User: The target is sarcosine oxidase subunit gamma from Rhodospirillales, possibly a single domain of it.

Target sequence: MLDVSLPALRAMAHFAPLPIRSIASLASRQPVGLELPSAGKRLGNILWNGPNSWLFLDTEAAELAARIGASVTDQSDGLFSFAVTGPFAVVILKKLLPIDIERFAPDDVAITSAAHIGVRVWREGDAYILACFRSFAGALHHALAEAAEEFTSGRG

Starting minibinder: NNKSDDRSLLKAIREMLELALERVEEEPEEVEALAKKLVKIGEGGRPGEYAKRFLRAFLEYREGKISAEEAKRRVREVIREADRELQ

Predicted starting complex, target first:
Amino acid sequence: MLDVSLPALRAMAHFAPLPIRSIASLASRQPVGLELPSAGKRLGNILWNGPNSWLFLDTEAAELAARIGASVTDQSDGLFSFAVTGPFAVVILKKLLPIDIERFAPDDVAITSAAHIGVRVWREGDAYILACFRSFAGALHHALAEAAEEFTSGRG
Amino acid sequence: NNKSDDRSLLKAIREMLELALERVEEEPEEVEALAKKLVKIGEGGRPGEYAKRFLRAFLEYREGKISAEEAKRRVREVIREADRELQ
């Protein structure tokens, strides 16, 4: 749902808050009958989320719990996400993130920080998704805007 | 220099030059503003040199010294050189 084209000559990247989506969190040291991604990777809608922890995108927690017979937490209201797109998205994110975002593959997932804010980073098509706890959403937006300042305003 | 080694910056500037190329005749004021901004963003490195070459060709077109077709030809050459560097 991102508009990466406008205003084209003054905005070389776009930041858009994403709609709330169903996100389920699984933490388990035991097998759960699913193929789960290894550290730093995603497998389909499943993102690695730290040791013995995974996020399931677009997934109702109660339905997942019933399917795998395990305790699953609903994280839909706890996470807030921004999509970053445009020709300068990678340039901006390199300034903000301490990871090698230039080499970030479509199935890579990172847990890192942006201006001291904990974020998860993954890709959806041409977009880079940054998710933080909802209480930090305003601060994350501000950090994104600051990192992009020289590419989106008429400084000079 | 770290900016001259920044592949992502070159790729980003190259993509914006291609967008600007398509609007040389329709939106000359916006193309000029973008080109000047890209020169500043890429200052001190190869990405900025490519943006300067674009801006020079565009200004010659605006001053009536070359045709839009000739300006576009020069810009396409700049883009091709950038693409070769990105390989």

All structures and binding effects discussed here are predicted, not measured. What does p.Ser8Met + p.Glu30Tyr do in the first trial?

Reply: The modelled interaction gets weaker. Binder Ser8 hydrogen-bonds to target Lys94 and touches Glu102; methionine gives up that bond and lies against target Val90, Val91 and Lys94. Binder Glu30 only grazes target Leu9, whereas tyrosine reaches Pro7 and Ala8. The binder shifts, perhaps to accommodate the extra bulk. The start remains the working design.

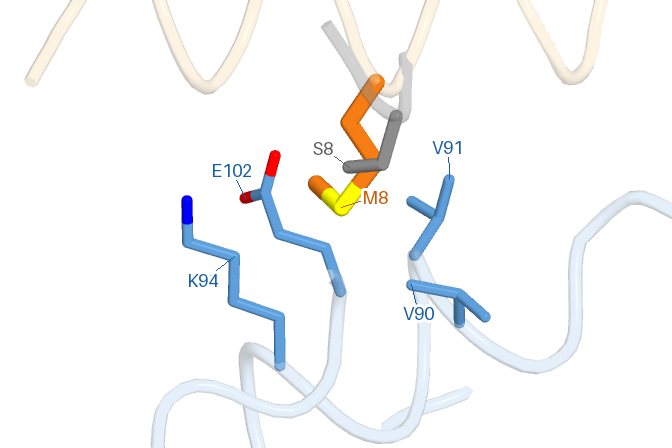
The p.Ser8Met replacement, old side chain gray and new orange, with target Val90, Val91, Lys94 and Glu102 in blue. In every panel, a dashed line is a polar contact in that particular model; the description keeps to bonds found in a majority of the models.

User: What about p.Arg7Tyr + p.Leu34Met?

Reply: Predicted affinity is about the same, so neither is kept. Tyrosine in the binder's first helix rests on target Glu102, which arginine hardly reaches. In the second helix, methionine loosens the contact Leu34 makes with target Leu9. The effects may cancel, or both may be small.

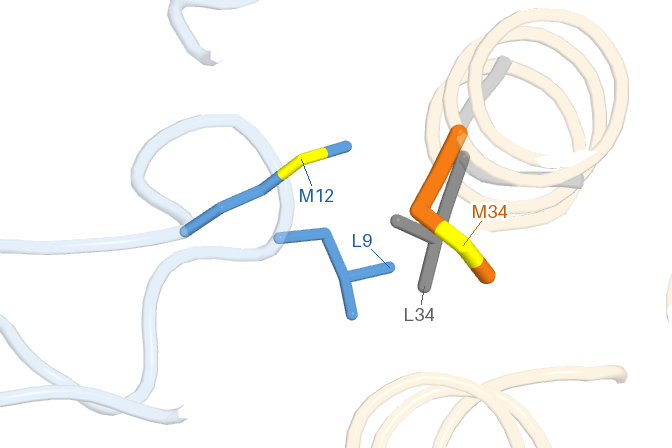
The p.Leu34Met replacement beside target Leu9 and Met12.

User: And p.Ala12Glu + p.Glu15Val?

Reply: This is a large predicted loss, with no reliable placement of the binder. In the working design, Ala12 sits against target Phe88 and Glu15 against target Pro87. Pressing a larger, charged side chain against that aromatic ring may be costly, though valine could contribute too.

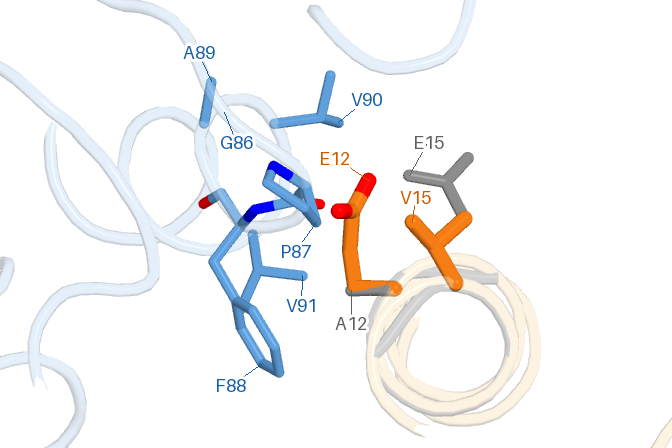
The p.Ala12Glu + p.Glu15Val variant, overlaid on the earlier pose, near target Pro87, Phe88 and Val91.

User: How does p.Ala12Ile + p.Glu30Arg fare?

Reply: The variant is far less likely to bind, by the model, and its position is again uncertain. Isoleucine is nonpolar like the alanine facing target Phe88, so crowding is a plausible cause. The charge reversal at binder position 30, near target Leu9, cannot be ruled out.

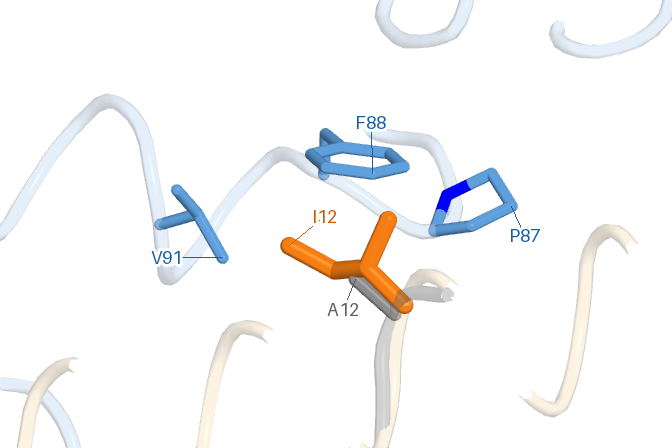
The p.Ala12Ile replacement, overlaid on the earlier pose, with target Pro87, Phe88 and Val91.

User: What comes of p.Ala33Val + p.Glu60Ala?

Reply: Predicted affinity increases, and this becomes the working design. Neither position, in the second and third helices respectively, touches the target consistently before or after. Binder Lys37 trades target Met12 for Leu9, but the contacts do not really explain the gain.

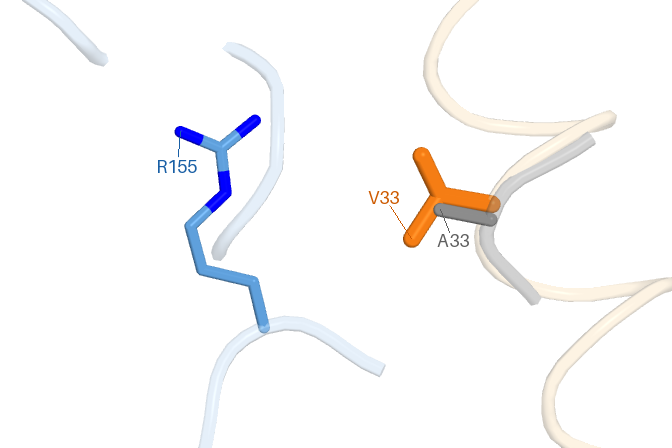
The p.Ala33Val replacement with target Arg155.

User: Next, p.Glu30Phe + p.Val33Trp?

Reply: The modelled interaction gets much weaker, and no dependable pose emerges. In the working design, Glu30 touches target Val4, while Val33 has no stable partner. Two large rings one helical turn apart may not fit beside the target's N-terminal stretch.

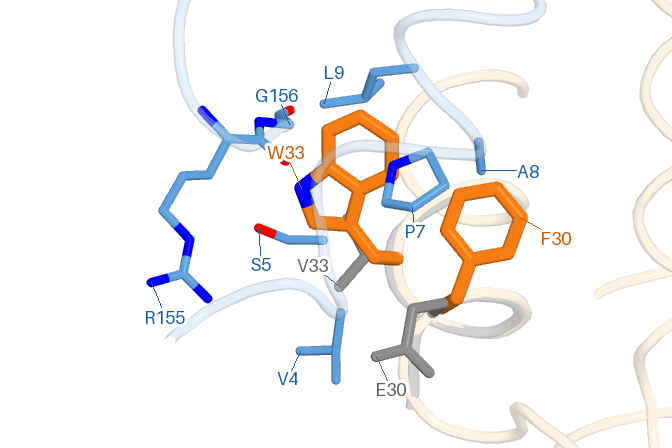
The p.Glu30Phe + p.Val33Trp variant, overlaid on the earlier pose, near target Val4, Ala8, Leu9 and Arg155.

User: What happens with p.Asn1Phe + p.Ala12Pro?

Reply: The result is a predicted loss. Phenylalanine gives the binder's previously unengaged tip a contact with target Lys95, and proline keeps target Phe88 while adding Pro87. However, binder Ser8 loses its backbone hydrogen bond to target Glu102, and binder Lys37 leaves target Leu9. Proline lacks an amide hydrogen and may distort the first helix.

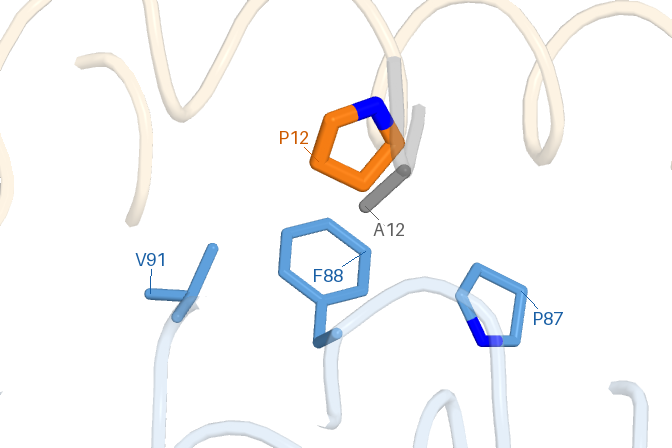
The p.Ala12Pro replacement beside target Pro87, Phe88 and Val91.

User: And p.Met16Phe + p.Glu30Asp?

Reply: Predicted affinity decreases sharply, and the binder shifts. Its Met16 spans target Ala11, Met12, Pro87 and Phe88, while phenylalanine retains only Phe88. Position 30 moves from target Val4 to Ser153 and a salt bridge with Arg155, and binder Lys37 loses its hydrogen bond to the Ser153 backbone. A rigid ring may fit poorly where flexible methionine adapts.

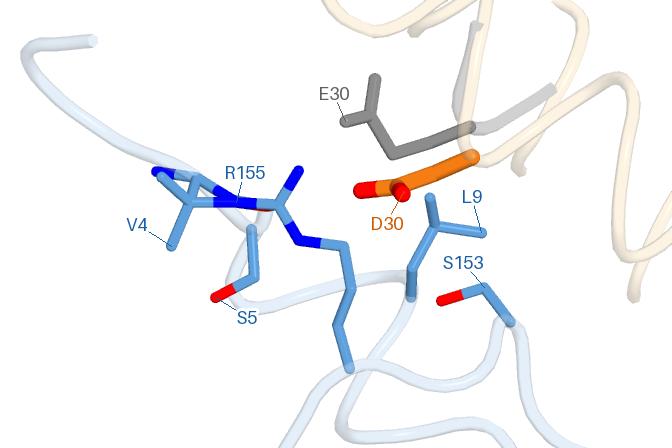
The p.Glu30Asp replacement, with the old binder overlaid on the new pose, near target Val4, Ser153 and Arg155.

User: What does p.Ala12Val + p.Val33Tyr do?

Reply: Binding becomes much less likely, by the model, which cannot place the binder with confidence. Valine adds branching where Ala12 meets target Phe88, and tyrosine adds a ring where Val33 has no steady contact. Both echo earlier bulky replacements, so either could be responsible.

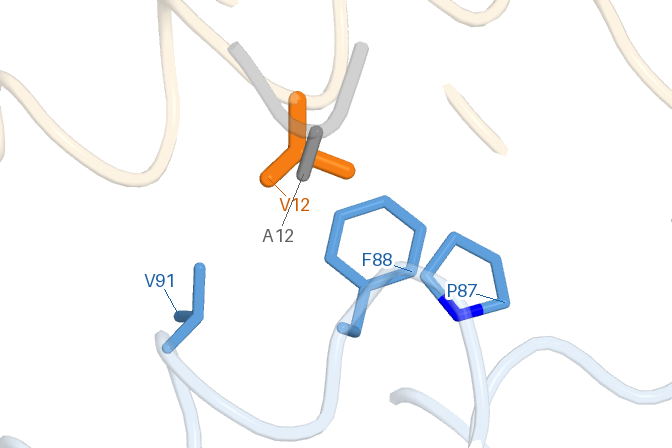
The p.Ala12Val replacement with target Pro87, Phe88 and Val91.

User: How about p.Leu19Tyr + p.Glu30Asp?

Reply: This pair brings a predicted gain, and both enter the working design. Binder Leu19 only brushes target Ala11 and Pro87, whereas tyrosine settles on target Ala8 and Ala11, whose small side chains plausibly leave room for a ring. Position 30 moves from target Val4 to Leu6. Since Asp30 is tolerated here, Phe16 looks the likelier cause of their earlier joint loss.

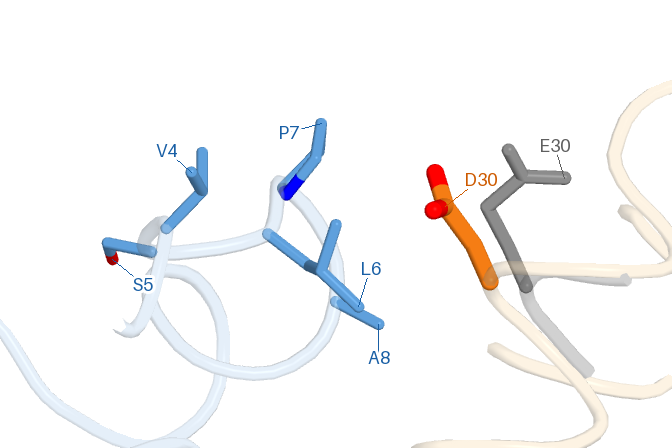
The p.Glu30Asp replacement beside target Val4, Leu6 and Ala8.

User: What follows from p.Ser8Ala + p.Met16Val?

Reply: The modelled interaction gets stronger, so both are carried forward. Alanine gives up serine's hydrogen bonds to target Lys94 and Glu102 but still touches Lys94, which gains a salt bridge with binder Asp5. Valine keeps methionine's contacts with target Met12, Pro87 and Phe88, dropping Ala11. Binder Val33 now reaches target Ala8 and Leu9, although binder Tyr19 loses target Ala8. These compact side chains may let the helices sit closer to the target.

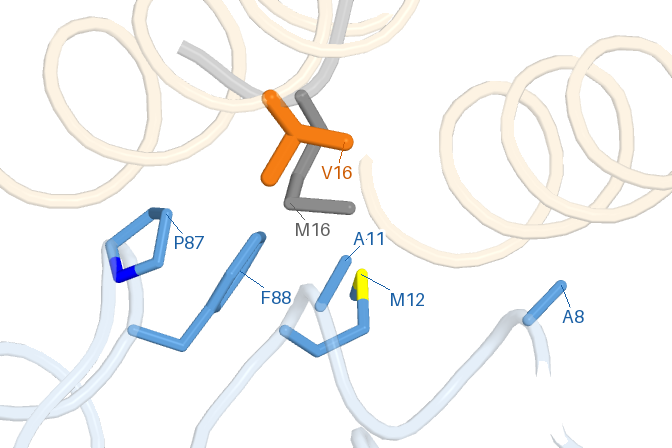
The p.Met16Val replacement among target Ala11, Met12, Pro87 and Phe88.

User: And p.Leu34Ser + p.Ile41Leu?

Reply: Predicted affinity decreases greatly. Binder Leu34 covers target Ala8, Leu9, Ala11 and Met12, while small, polar serine scarcely reaches that helix. Binder Tyr19, Val33 and Lys37 lose contacts there too. Leucine at 41 preserves isoleucine's contacts with target Phe88 and Phe151, making serine the stronger suspect.

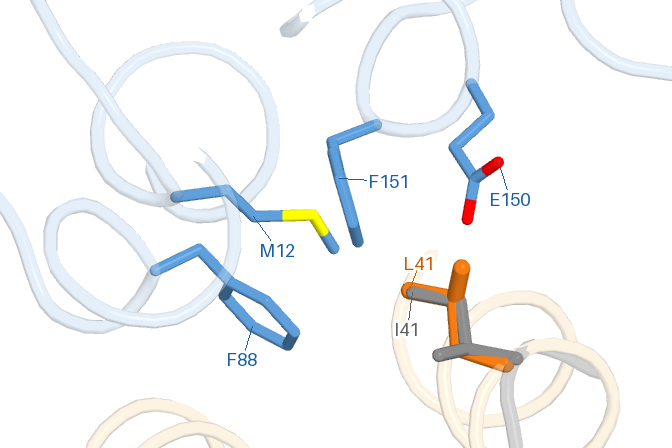
The p.Ile41Leu replacement near target Met12, Phe88 and Phe151.

User: What about p.Val16Thr + p.Asp30Glu?

Reply: There is a large predicted loss. Threonine resembles valine in shape but swaps a methyl for a hydroxyl, and its contacts with target Met12, Pro87 and Phe88 become marginal. Binder Leu9 also loses target Phe88. Position 30 touches target Ala8 either way, which suggests the problem is polarity in a hydrophobic patch.

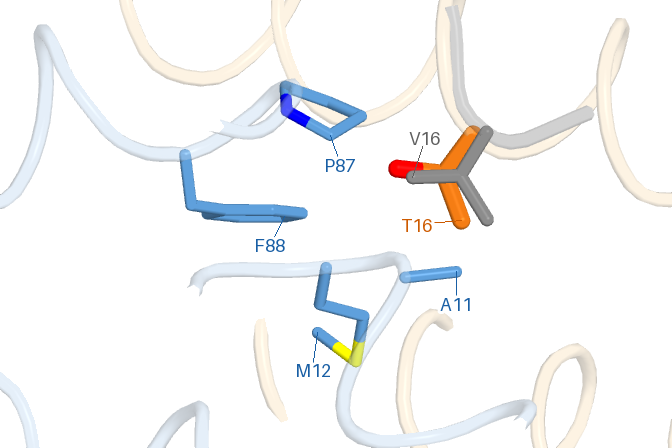
The p.Val16Thr replacement among target Ala11, Met12, Pro87 and Phe88.

User: How does p.Ala8Met + p.Ala12Gly turn out?

Reply: The modelled interaction gets far weaker. The binder shifts, moving position 8 from target Lys94 to Pro87 and breaking binder Asp5's salt bridge with Lys94. Glycine lacks the methyl that rests on target Phe88 and may also loosen the helix. Met8 has now accompanied two shifted poses, so both replacements are suspect.

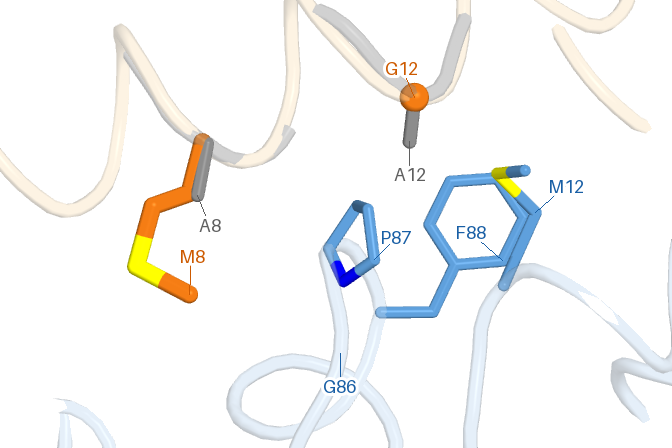
The p.Ala8Met + p.Ala12Gly variant, with the old binder overlaid on the new pose, near target Met12, Pro87 and Phe88.

User: And p.Glu15Arg + p.Ala71Leu?

Reply: Predicted affinity barely changes, and the working design stays. Arginine lies against target Pro87 as glutamate does, suggesting this contact depends little on charge. Binder position 71, in the fourth helix, has no consistent target contact with either residue.

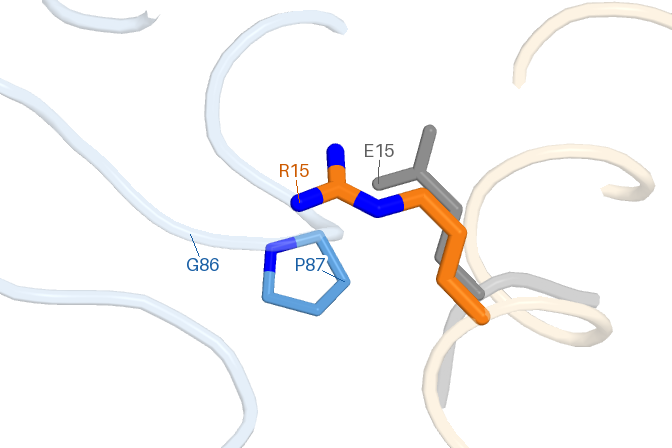
The p.Glu15Arg replacement beside target Gly86 and Pro87.

User: Which design is best overall?

Reply: The one carrying p.Ser8Ala + p.Met16Val + p.Leu19Tyr + p.Glu30Asp + p.Ala33Val + p.Glu60Ala. It has a confidently modelled interface and is far more likely to bind than the start, by the model.

Its sequence: NNKSDDRALLKAIREVLEYALERVEEEPEDVEVLAKKLVKIGEGGRPGEYAKRFLRAFLAYREGKISAEEAKRRVREVIREADRELQ

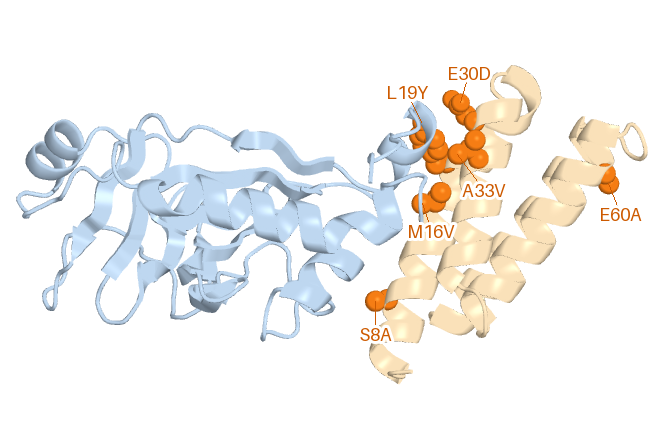
The final complex, with the target pale blue, the binder pale orange and side chains that differ from the start as orange spheres.

User: What does this target want from a binder?

Reply: The predictions favor two helices covering a hydrophobic surface, though paired replacements leave individual preferences inferred. Target Phe88 is central, met by binder Leu9, Ala12, Val16, Leu38 and Ile41. Position 12 appears to need alanine, and 16 a compact, nonpolar side chain. Binder Tyr19, Val33 and Leu34 cover the target helix from Ala8 to Met12, with short Asp30 alongside.

Polar contacts flank this core. Binder Ser4 hydrogen-bonds to target Lys94 and Glu102, and binder Asp5 pairs with Lys94, beside a small residue at 8. Binder Lys37 lies against target Phe151 and hydrogen-bonds to the backbone of Glu150 and Ser153. Binder position 15 accepts either charge.

The predictions disfavor replacing Ala12, methionine at 8, rings at 16, 30 or 33, and polar side chains at 16 or 34.